Designing a minibinder against an HTH HARE-type domain-containing protein

The target is an HTH HARE-type domain-containing protein from Phycisphaerales, possibly just one domain of it. Its binding site combines nonpolar side chains on the N-terminal helix with a mixed nonpolar, polar and basic surface in the C-terminal half.

Target sequence: MSRALVRVSYQDLVAEMRRRQRSVGALEAKRAKLLKQLRELDRTIKTLAGKGTGAPSARGGGRAKNAMTLTQALEKVLSNKTMTVTDAADAVKDAGYRTNSNNFRTQVNIALIKSGKFKRVGRGQYTVK

The starting binder has 64 residues and two helices: SSFFDMSDEEKMEIFLEYIENEREEAGDTSPLTLDAMIAYLIIFLKGAEELSAHEKAVRAAQNQ

Computed backbone of the complex, before any changes:
């Protein structure tokens, strides 16, 4: 681990991230406009070609509904077991935890670290305290 | 409590451990650069926000 990076504060990292996001924001807005125009052309082409219009599958509308928090679900699957972050994410989904996130493993990673309920017992491996 | 209610020092500690987990699972032994830290931070904060929102929704449903 570089000591130069350890001296960077959390606030400094967030400020730099936001500065970079603003500097690319105008380009991303232009890209989004062009993609919208492309989708409009695609839709017009499909209409003029007489193709059936299977609307793009909307992934909206569903909240993930769980009876327990992610921390609680992790406590259940890690009871008397040791798992990596990836294995824990798979285990809670296999146990029925519902998620629509394409970033779910990151949520599991954070929950294992911040909740105070888990101990790290190896290279990226966690179990219940 | 929410990640966002924590002190900046606590947030940094969680973030660095998150990076360590990610790099260990990927087998990444290269030097950790500022560019890499910023890339991790974007993904990390999205995950922290999603986790916080979901925990709030579950607790609200449990109190009905």
């Amino acid at each position: 681990m570089s000591r130069a990076l350890v001296r960077v504060s959390y606030q400094d990292l967030v400020a730099e991230m936001r500065r970079r996001q603003r500097s690319v924001g105008a380009l991303e807005a232009k890209r989004a406009k062009l993609l919208k125009q492309l989708r409009e052309l695609d839709r017009t082409i499909k209409t003029l070609a007489g193709k059936g219009t299977g609307a793009p599958s909307a992934r909206g509308g569903g909240r993930a509904k769980n009876a327990m928090t992610l921390t609680q679900a992790l406590e259940k699957v890690l009871s008397n077991k040791t798992m990596t972050v990836t294995d824990a994410a798979d285990a809670v989904k296999d146990a029925g935890y519902r998620t629509n996130s394409n970033n779910f493993r990151t949520q599991v990673n954070i929950a294992l670290i911040k909740s105070g309920k888990f101990k790290r017992v190896g290279r990226g491996q966690y179990t219940v305290k | 409590s929410s990640f966002f209610d924590m002190s900046d020092e606590e947030k940094m500690e969680i973030f660095l451990e998150y990076i360590e987990n990610e790099r260990e699972e990927a087998g990444d032994t290269s030097p950790l650069t500022l560019d890499a830290m910023i890339a991790y931070l974007i993904i990390f904060l999205k995950g922290a926000e999603e986790l916080s929102a979901h925990e709030k929704a579950v607790r609200a449903a449990q109190n009905q």

All structures and outcomes here are computed predictions, untested by experiment. Each step makes one or two swaps in the binder and is compared with the baseline, the best design so far. Only steps that improve on the baseline are carried forward.

Step 1. Problem: What does p.Tyr18Met/p.Glu22Met do in the binder's first helix? Solution: Predicted stability is essentially unchanged. Met18 keeps Tyr18's contact with target Asn109, while Met22 takes over the one with target Thr106. Glu22's salt bridge to target Arg105 and hydrogen bond to Asn109 disappear, suggesting that they are dispensable or that the methionines compensate.

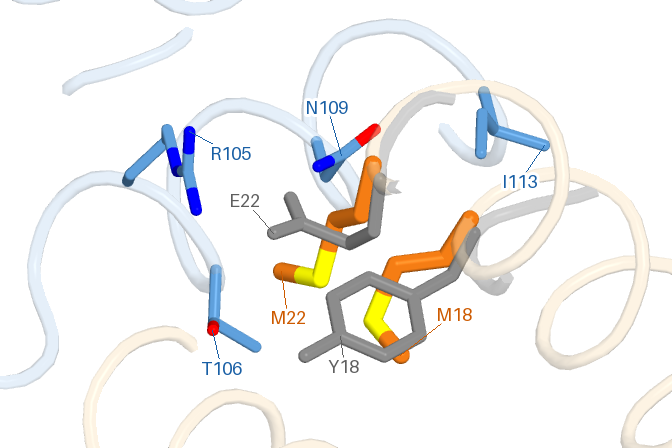
The p.Tyr18Met/p.Glu22Met swaps, with old side chains in gray, new ones in orange, and target Arg105, Thr106, Asn109 and Ile113 in blue. Each close-up shows one of several predicted models, with close polar atoms joined by dashes; the description keeps to bonds found in a majority of the models.

Step 2. Problem: How does p.Ala61Glu fare, late in the second helix? Solution: The swap is predicted to be neutral. Alanine has no lasting target contact, and glutamate only grazes target Lys65, forming no salt bridge despite their opposite charges.

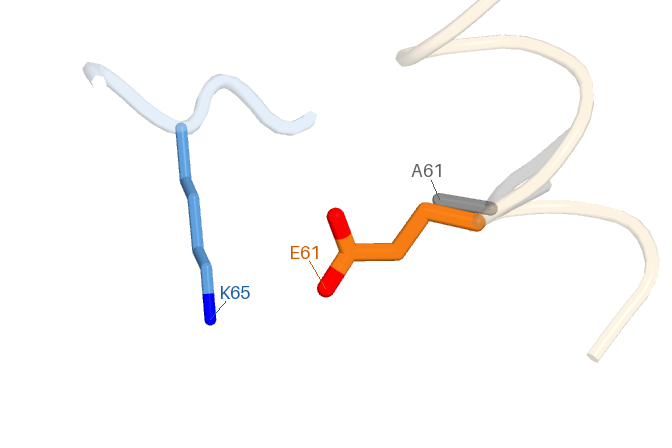
The p.Ala61Glu swap beside target Lys65.

Step 3. Problem: What follows from p.Met6Gln in the binder's opening loop? Solution: The modelled complex is about as stable as before. Methionine rests against target Lys114 and the more polar glutamine lets go, so that methionine contact seems to contribute little.

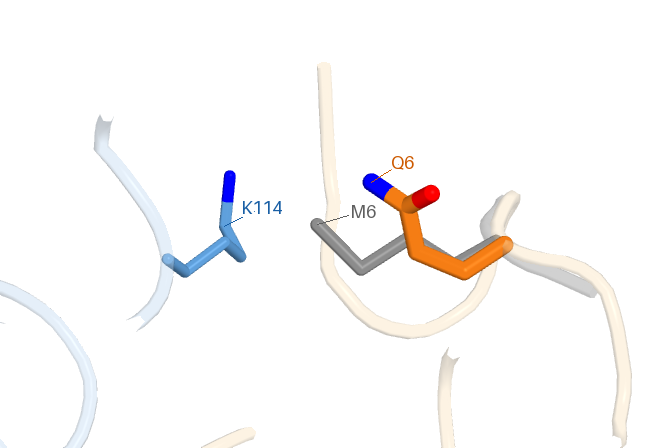
The p.Met6Gln swap with target Lys114.

Step 4. Problem: What is the effect of p.Arg59Lys in the second helix? Solution: No real change in stability is predicted. The positive charge remains, and only a glancing contact with target Thr69 is lost.

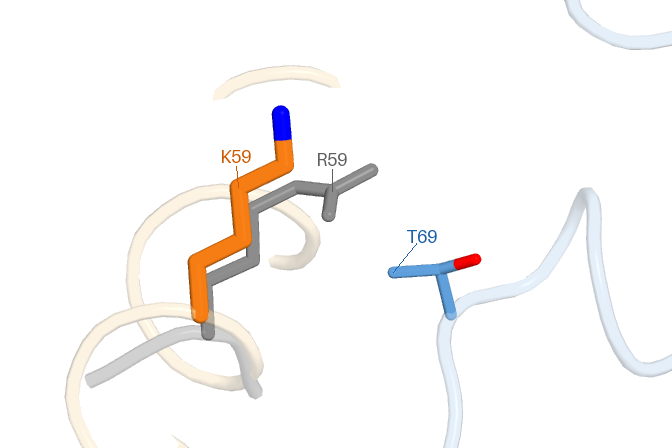
The p.Arg59Lys swap with target Thr69.

Step 5. Problem: How does the complex respond to p.Ile42Val in the second helix? Solution: Its predicted stability holds level. Valine is one carbon smaller but still reaches target Met17, apparently preserving enough of the nonpolar contact.

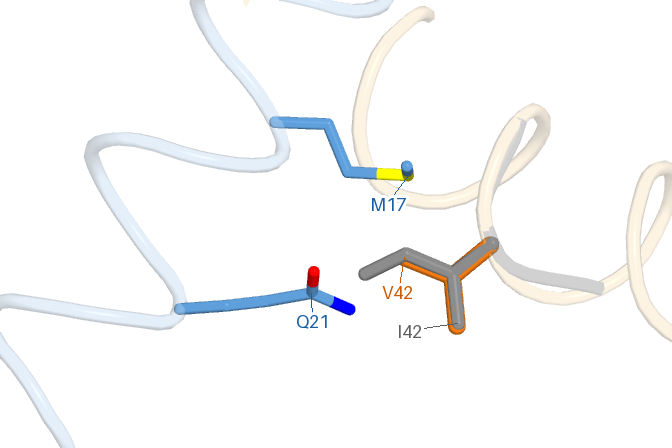
The p.Ile42Val swap near target Met17 and Gln21.

Step 6. Problem: What about p.Ile14Val in the first helix? Solution: This is predicted to neither stabilize nor destabilize the complex. Valine keeps isoleucine's contact with target Ile113, but both this position and binder Phe3 lose touch with target Lys114, at no evident cost.

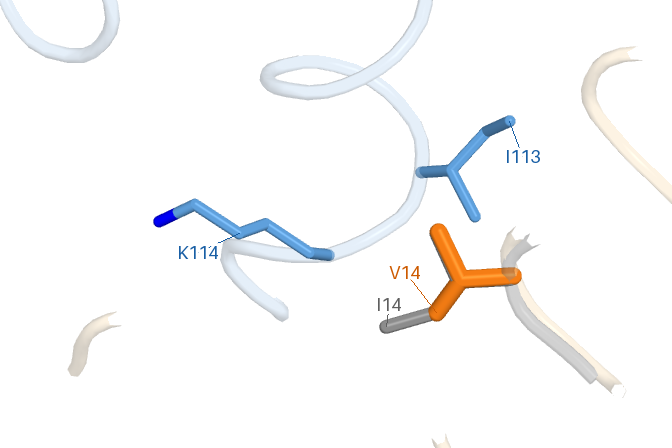
The p.Ile14Val swap with target Ile113 and Lys114.

Step 7. Problem: What does p.Ser1Glu do at the binder's N-terminus? Solution: Computed stability stays about the same. Both residues make a backbone hydrogen bond with target Lys114, an interaction that need not depend on the side chain.

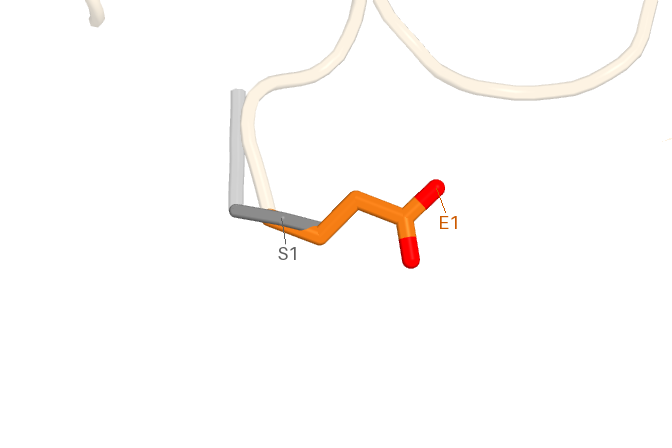
The p.Ser1Glu swap, with no target residue near enough to draw.

Step 8. Problem: How does p.Leu32Ile fare in the loop between the helices? Solution: The predicted effect is neutral. Leucine brushes target Met1 and Leu5, while its isomer brushes target Ser2 and Leu5, trading one faint contact for another.

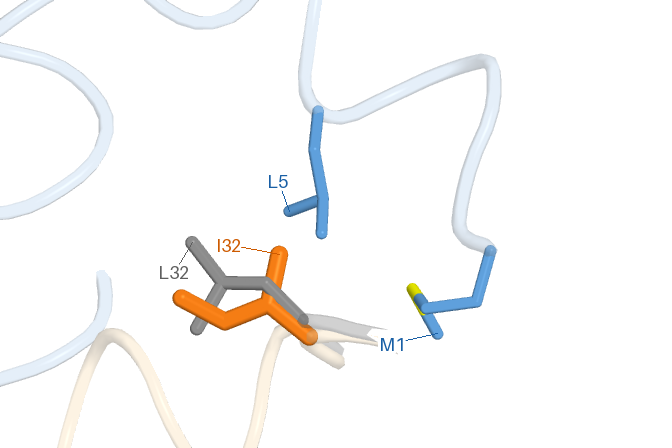
The p.Leu32Ile swap near target Met1 and Leu5.

Step 9. Problem: What comes of p.Ser1Tyr/p.Gly47Asn, at the N-terminus and in the second helix? Solution: The pair is predicted to destabilize the complex. Tyr1 loses the backbone hydrogen bond to target Lys114, which also parts from binder Met6 and Ile14. Where glycine only skims the surface, Asn47 presses against target Thr106 and Gln107 and hydrogen-bonds to the latter. A side chain here may crowd a close approach, though neither swap is tested alone.

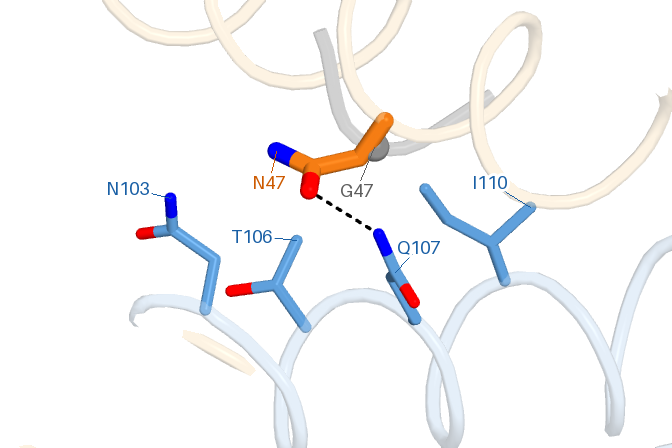
The p.Gly47Asn swap among target Asn103, Thr106, Gln107 and Ile110.

Step 10. Problem: What does p.His54Glu do in the second helix? Solution: It is predicted to stabilize the complex and joins the baseline. Glutamate keeps histidine's hydrogen bonds to target Asn66 and Tyr97, though it now lies snugly against only Tyr97. These contacts do not explain the gain; a negative charge may suit the basic target loop nearby.

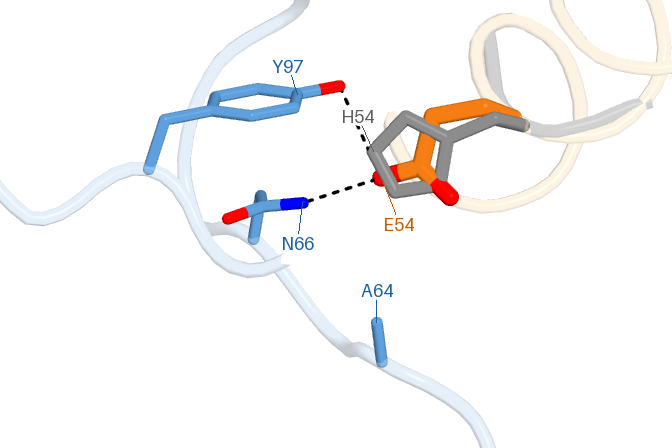
The p.His54Glu swap with target Ala64, Asn66 and Tyr97.

Step 11. Problem: How does p.Asn21Gln fare in the first helix? Solution: Destabilization is predicted, so Asn21 stays. Asparagine nestles among target Val85, Asn109 and Tyr126, hydrogen-bonding to the last two. The longer glutamine bonds instead to target Arg120 and the Gly124 backbone, suggesting that the amide's exact reach matters here.

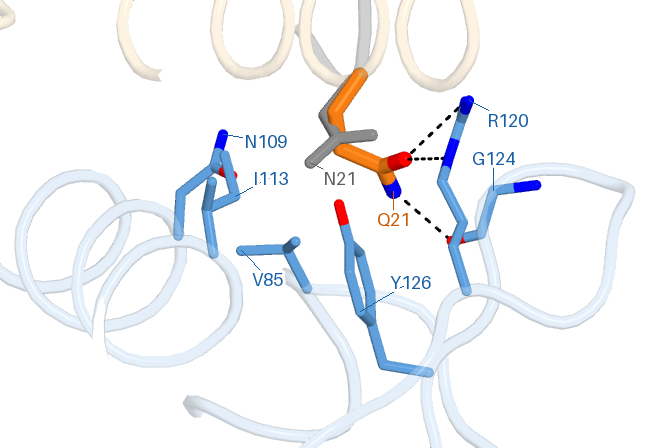
The p.Asn21Gln swap among target Val85, Asn109, Arg120, Gly124 and Tyr126.

Step 12. Problem: What happens with p.Glu25Gln/p.Val58Ile, one swap in each helix? Solution: Together they are predicted to destabilize the complex. Gln25 keeps a hydrogen bond to target Thr86 but loses those to the Val85 and Thr86 backbone. Ile58 meets target Asn66, Met68 and Thr69 just as valine does. The lost charge at binder position 25 or the added bulk at 58 could be responsible.

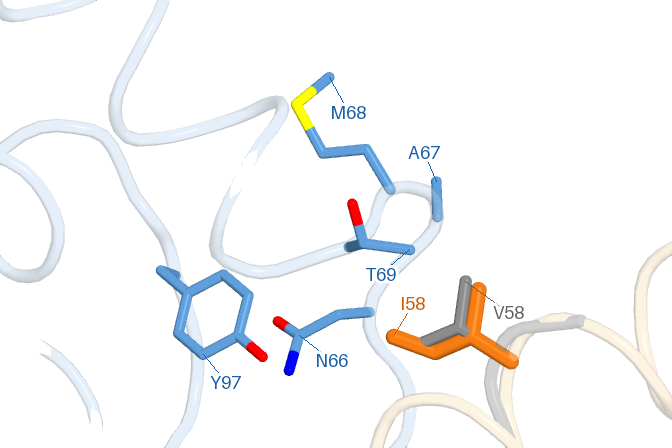
The p.Val58Ile swap beside target Asn66, Met68 and Thr69.

Step 13. Problem: What results from p.Met6Phe/p.Ala61Glu, in the opening loop and second helix? Solution: The prediction is a stabilized complex, and both swaps enter the baseline. Phe6, like methionine, leans on target Lys114. Unlike alanine, Glu61 contacts target Lys65 and forms a salt bridge with target Arg63, which also engages binder Glu54 and Ala57. Since p.Ala61Glu alone is neutral in step 2, the gain may come from Phe6, from cooperation with the newer Glu54, or from both.

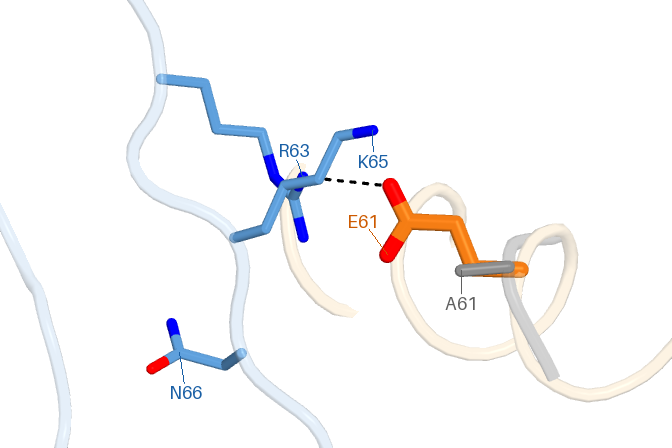
The p.Ala61Glu swap with target Arg63, Lys65 and Asn66.

Step 14. Problem: What is the effect of p.Lys46Ala in the second helix? Solution: The swap is predicted to stabilize the complex and is carried forward. Lysine's hydrogen bond to target Asn102 gives way to a faint touch on target Asn103, which does not account for the improvement. Removing a positive charge near a basic target may help, as may alanine's preference for helices.

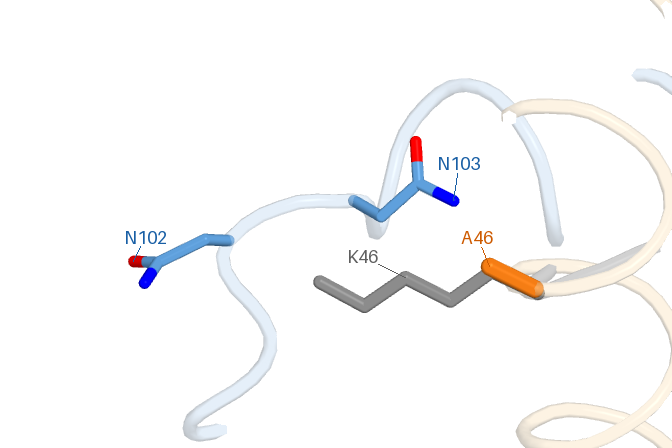
The p.Lys46Ala swap near target Asn102 and Asn103.

Step 15. Problem: How does p.Glu25Asp fare in the first helix? Solution: Predicted stability hardly moves, and Glu25 stays. The shorter aspartate loses the hydrogen bonds to target Val85 and Thr86 but keeps a salt bridge with target Arg105. Read alongside step 12, this hints that charge matters more here than those bonds.

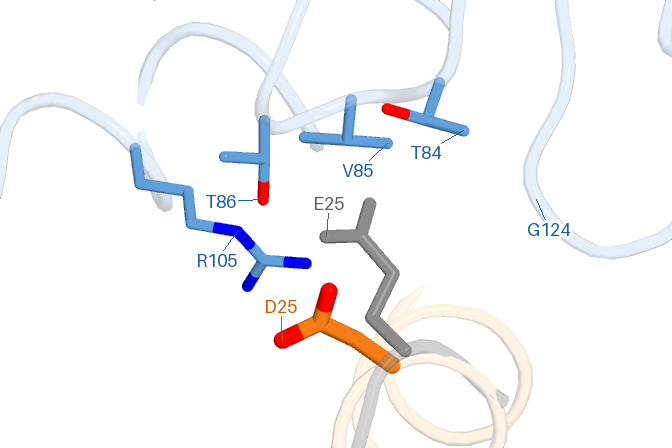
The p.Glu25Asp swap with target Val85, Thr86 and Arg105.

Step 16. Problem: What does p.Asp35Gly/p.Glu55Arg do in the second helix? Solution: It is predicted to destabilize the complex. Asp35's salt bridge to target Arg20 and Glu55's to target Lys114 both vanish, and the replacements scarcely reach the target. Lost charge pairing is a likely cause, and glycine may also loosen the helix, but the two swaps' shares cannot be separated.

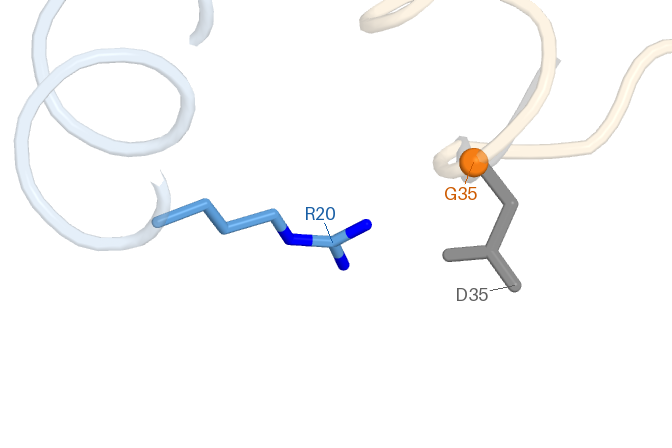
The p.Asp35Gly swap beside target Arg20.

Step 17. Problem: What about p.Asp35Glu/p.Leu45Phe in the same helix? Solution: The pair is neutral in the prediction, so the baseline stands. Glu35 preserves the salt bridge with target Arg20, suggesting that either acid serves. Phe45 keeps leucine's contact with target Met17 and adds target Arg18, with no net benefit for the pair.

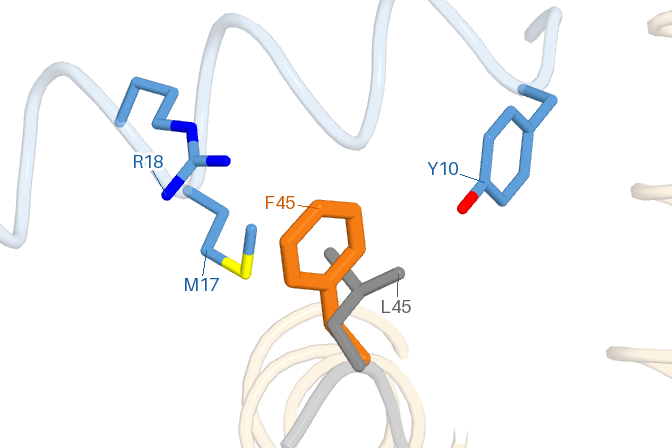
The p.Leu45Phe swap near target Tyr10, Met17 and Arg18.

Step 18. Problem: What follows from p.Phe6Tyr/p.Phe15Gln, in the opening loop and first helix? Solution: The modelled complex is destabilized. Tyr6 stays against target Lys114 and adds a hydrogen bond to its backbone, while binder Glu55 loses its salt bridge to that lysine. Gln15 gives up phenylalanine's contact with target Leu13. Either loss could matter, and neither swap is isolated.

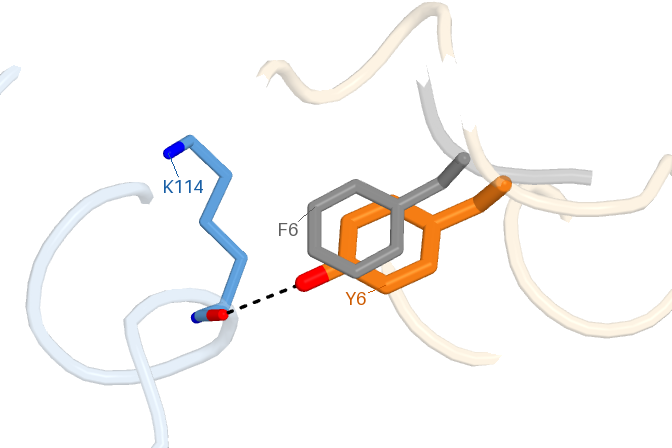
The p.Phe6Tyr swap beside target Lys114.

Step 19. Problem: How does p.Ile38Gln/p.Leu51Phe fare in the second helix? Solution: These swaps are predicted to destabilize the complex severely. Ile38 sits among target Leu13, Glu16, Met17 and Arg20; glutamine loses the nonpolar contact with Leu13 and hydrogen-bonds to that helix's backbone. Phe51 keeps leucine's target neighbors, Leu70, Gln107, Ile110, Ala111 and Lys114, but binder Glu55 loses its salt bridge. A polar group in an oily patch, an oversized ring, or both may be to blame.

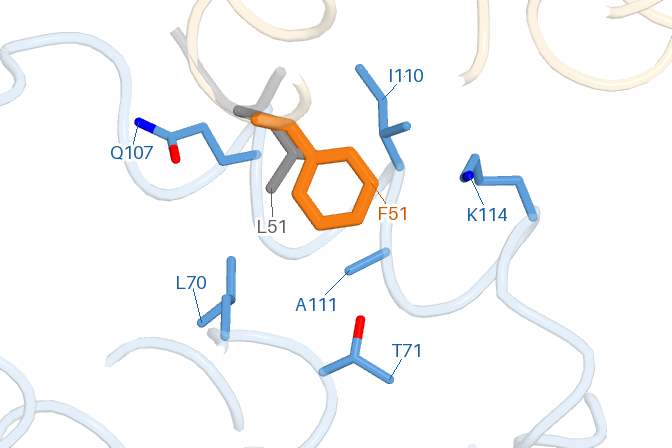
The p.Leu51Phe swap among target Leu70, Gln107, Ile110, Ala111 and Lys114.

The best design is the baseline from step 14, carrying p.Met6Phe/p.Lys46Ala/p.His54Glu/p.Ala61Glu. Together these swaps are predicted to stabilize the complex greatly relative to the start.

Final sequence: SSFFDFSDEEKMEIFLEYIENEREEAGDTSPLTLDAMIAYLIIFLAGAEELSAEEKAVRAEQNQ

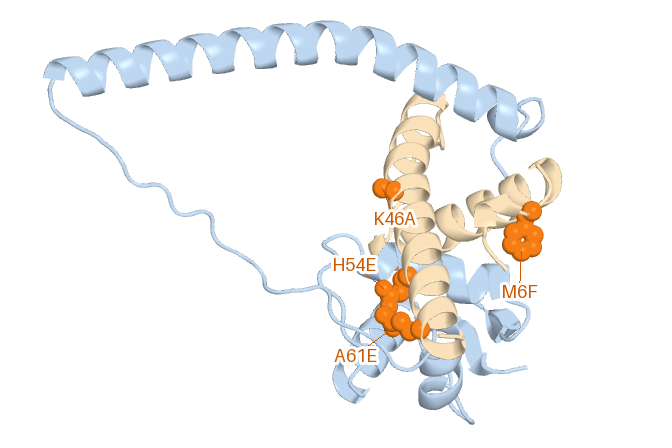
The whole final complex, with the target in pale blue, the binder in pale orange and side chains that differ from the start as orange spheres.

The predictions favor a nonpolar core edged with acids. Binder Phe15, Ile38 and Leu41 cover the target patch around Leu13 and Met17, while binder Leu51 fits between target Leu70 and Ile110. Acids at binder positions 25, 35 and 55 pair with target Arg105, Arg20 and Lys114, and glutamates at binder positions 54 and 61 face the target loop bearing Arg63 and Lys65. On the binder, the predictions also prefer asparagine to glutamine at 21 and alanine to lysine at 46, and they favor Phe6 in combination with Glu61.

They disfavor lengthening binder Asn21 and, on the evidence of paired swaps only, removing the acids at 25, 35 or 55, putting polar side chains at 15 or 38, and adding bulk at 47 or 51. Extra hydrogen bonds alone are a poor guide, since this target appears to reward matching charge and side chains sized to fit.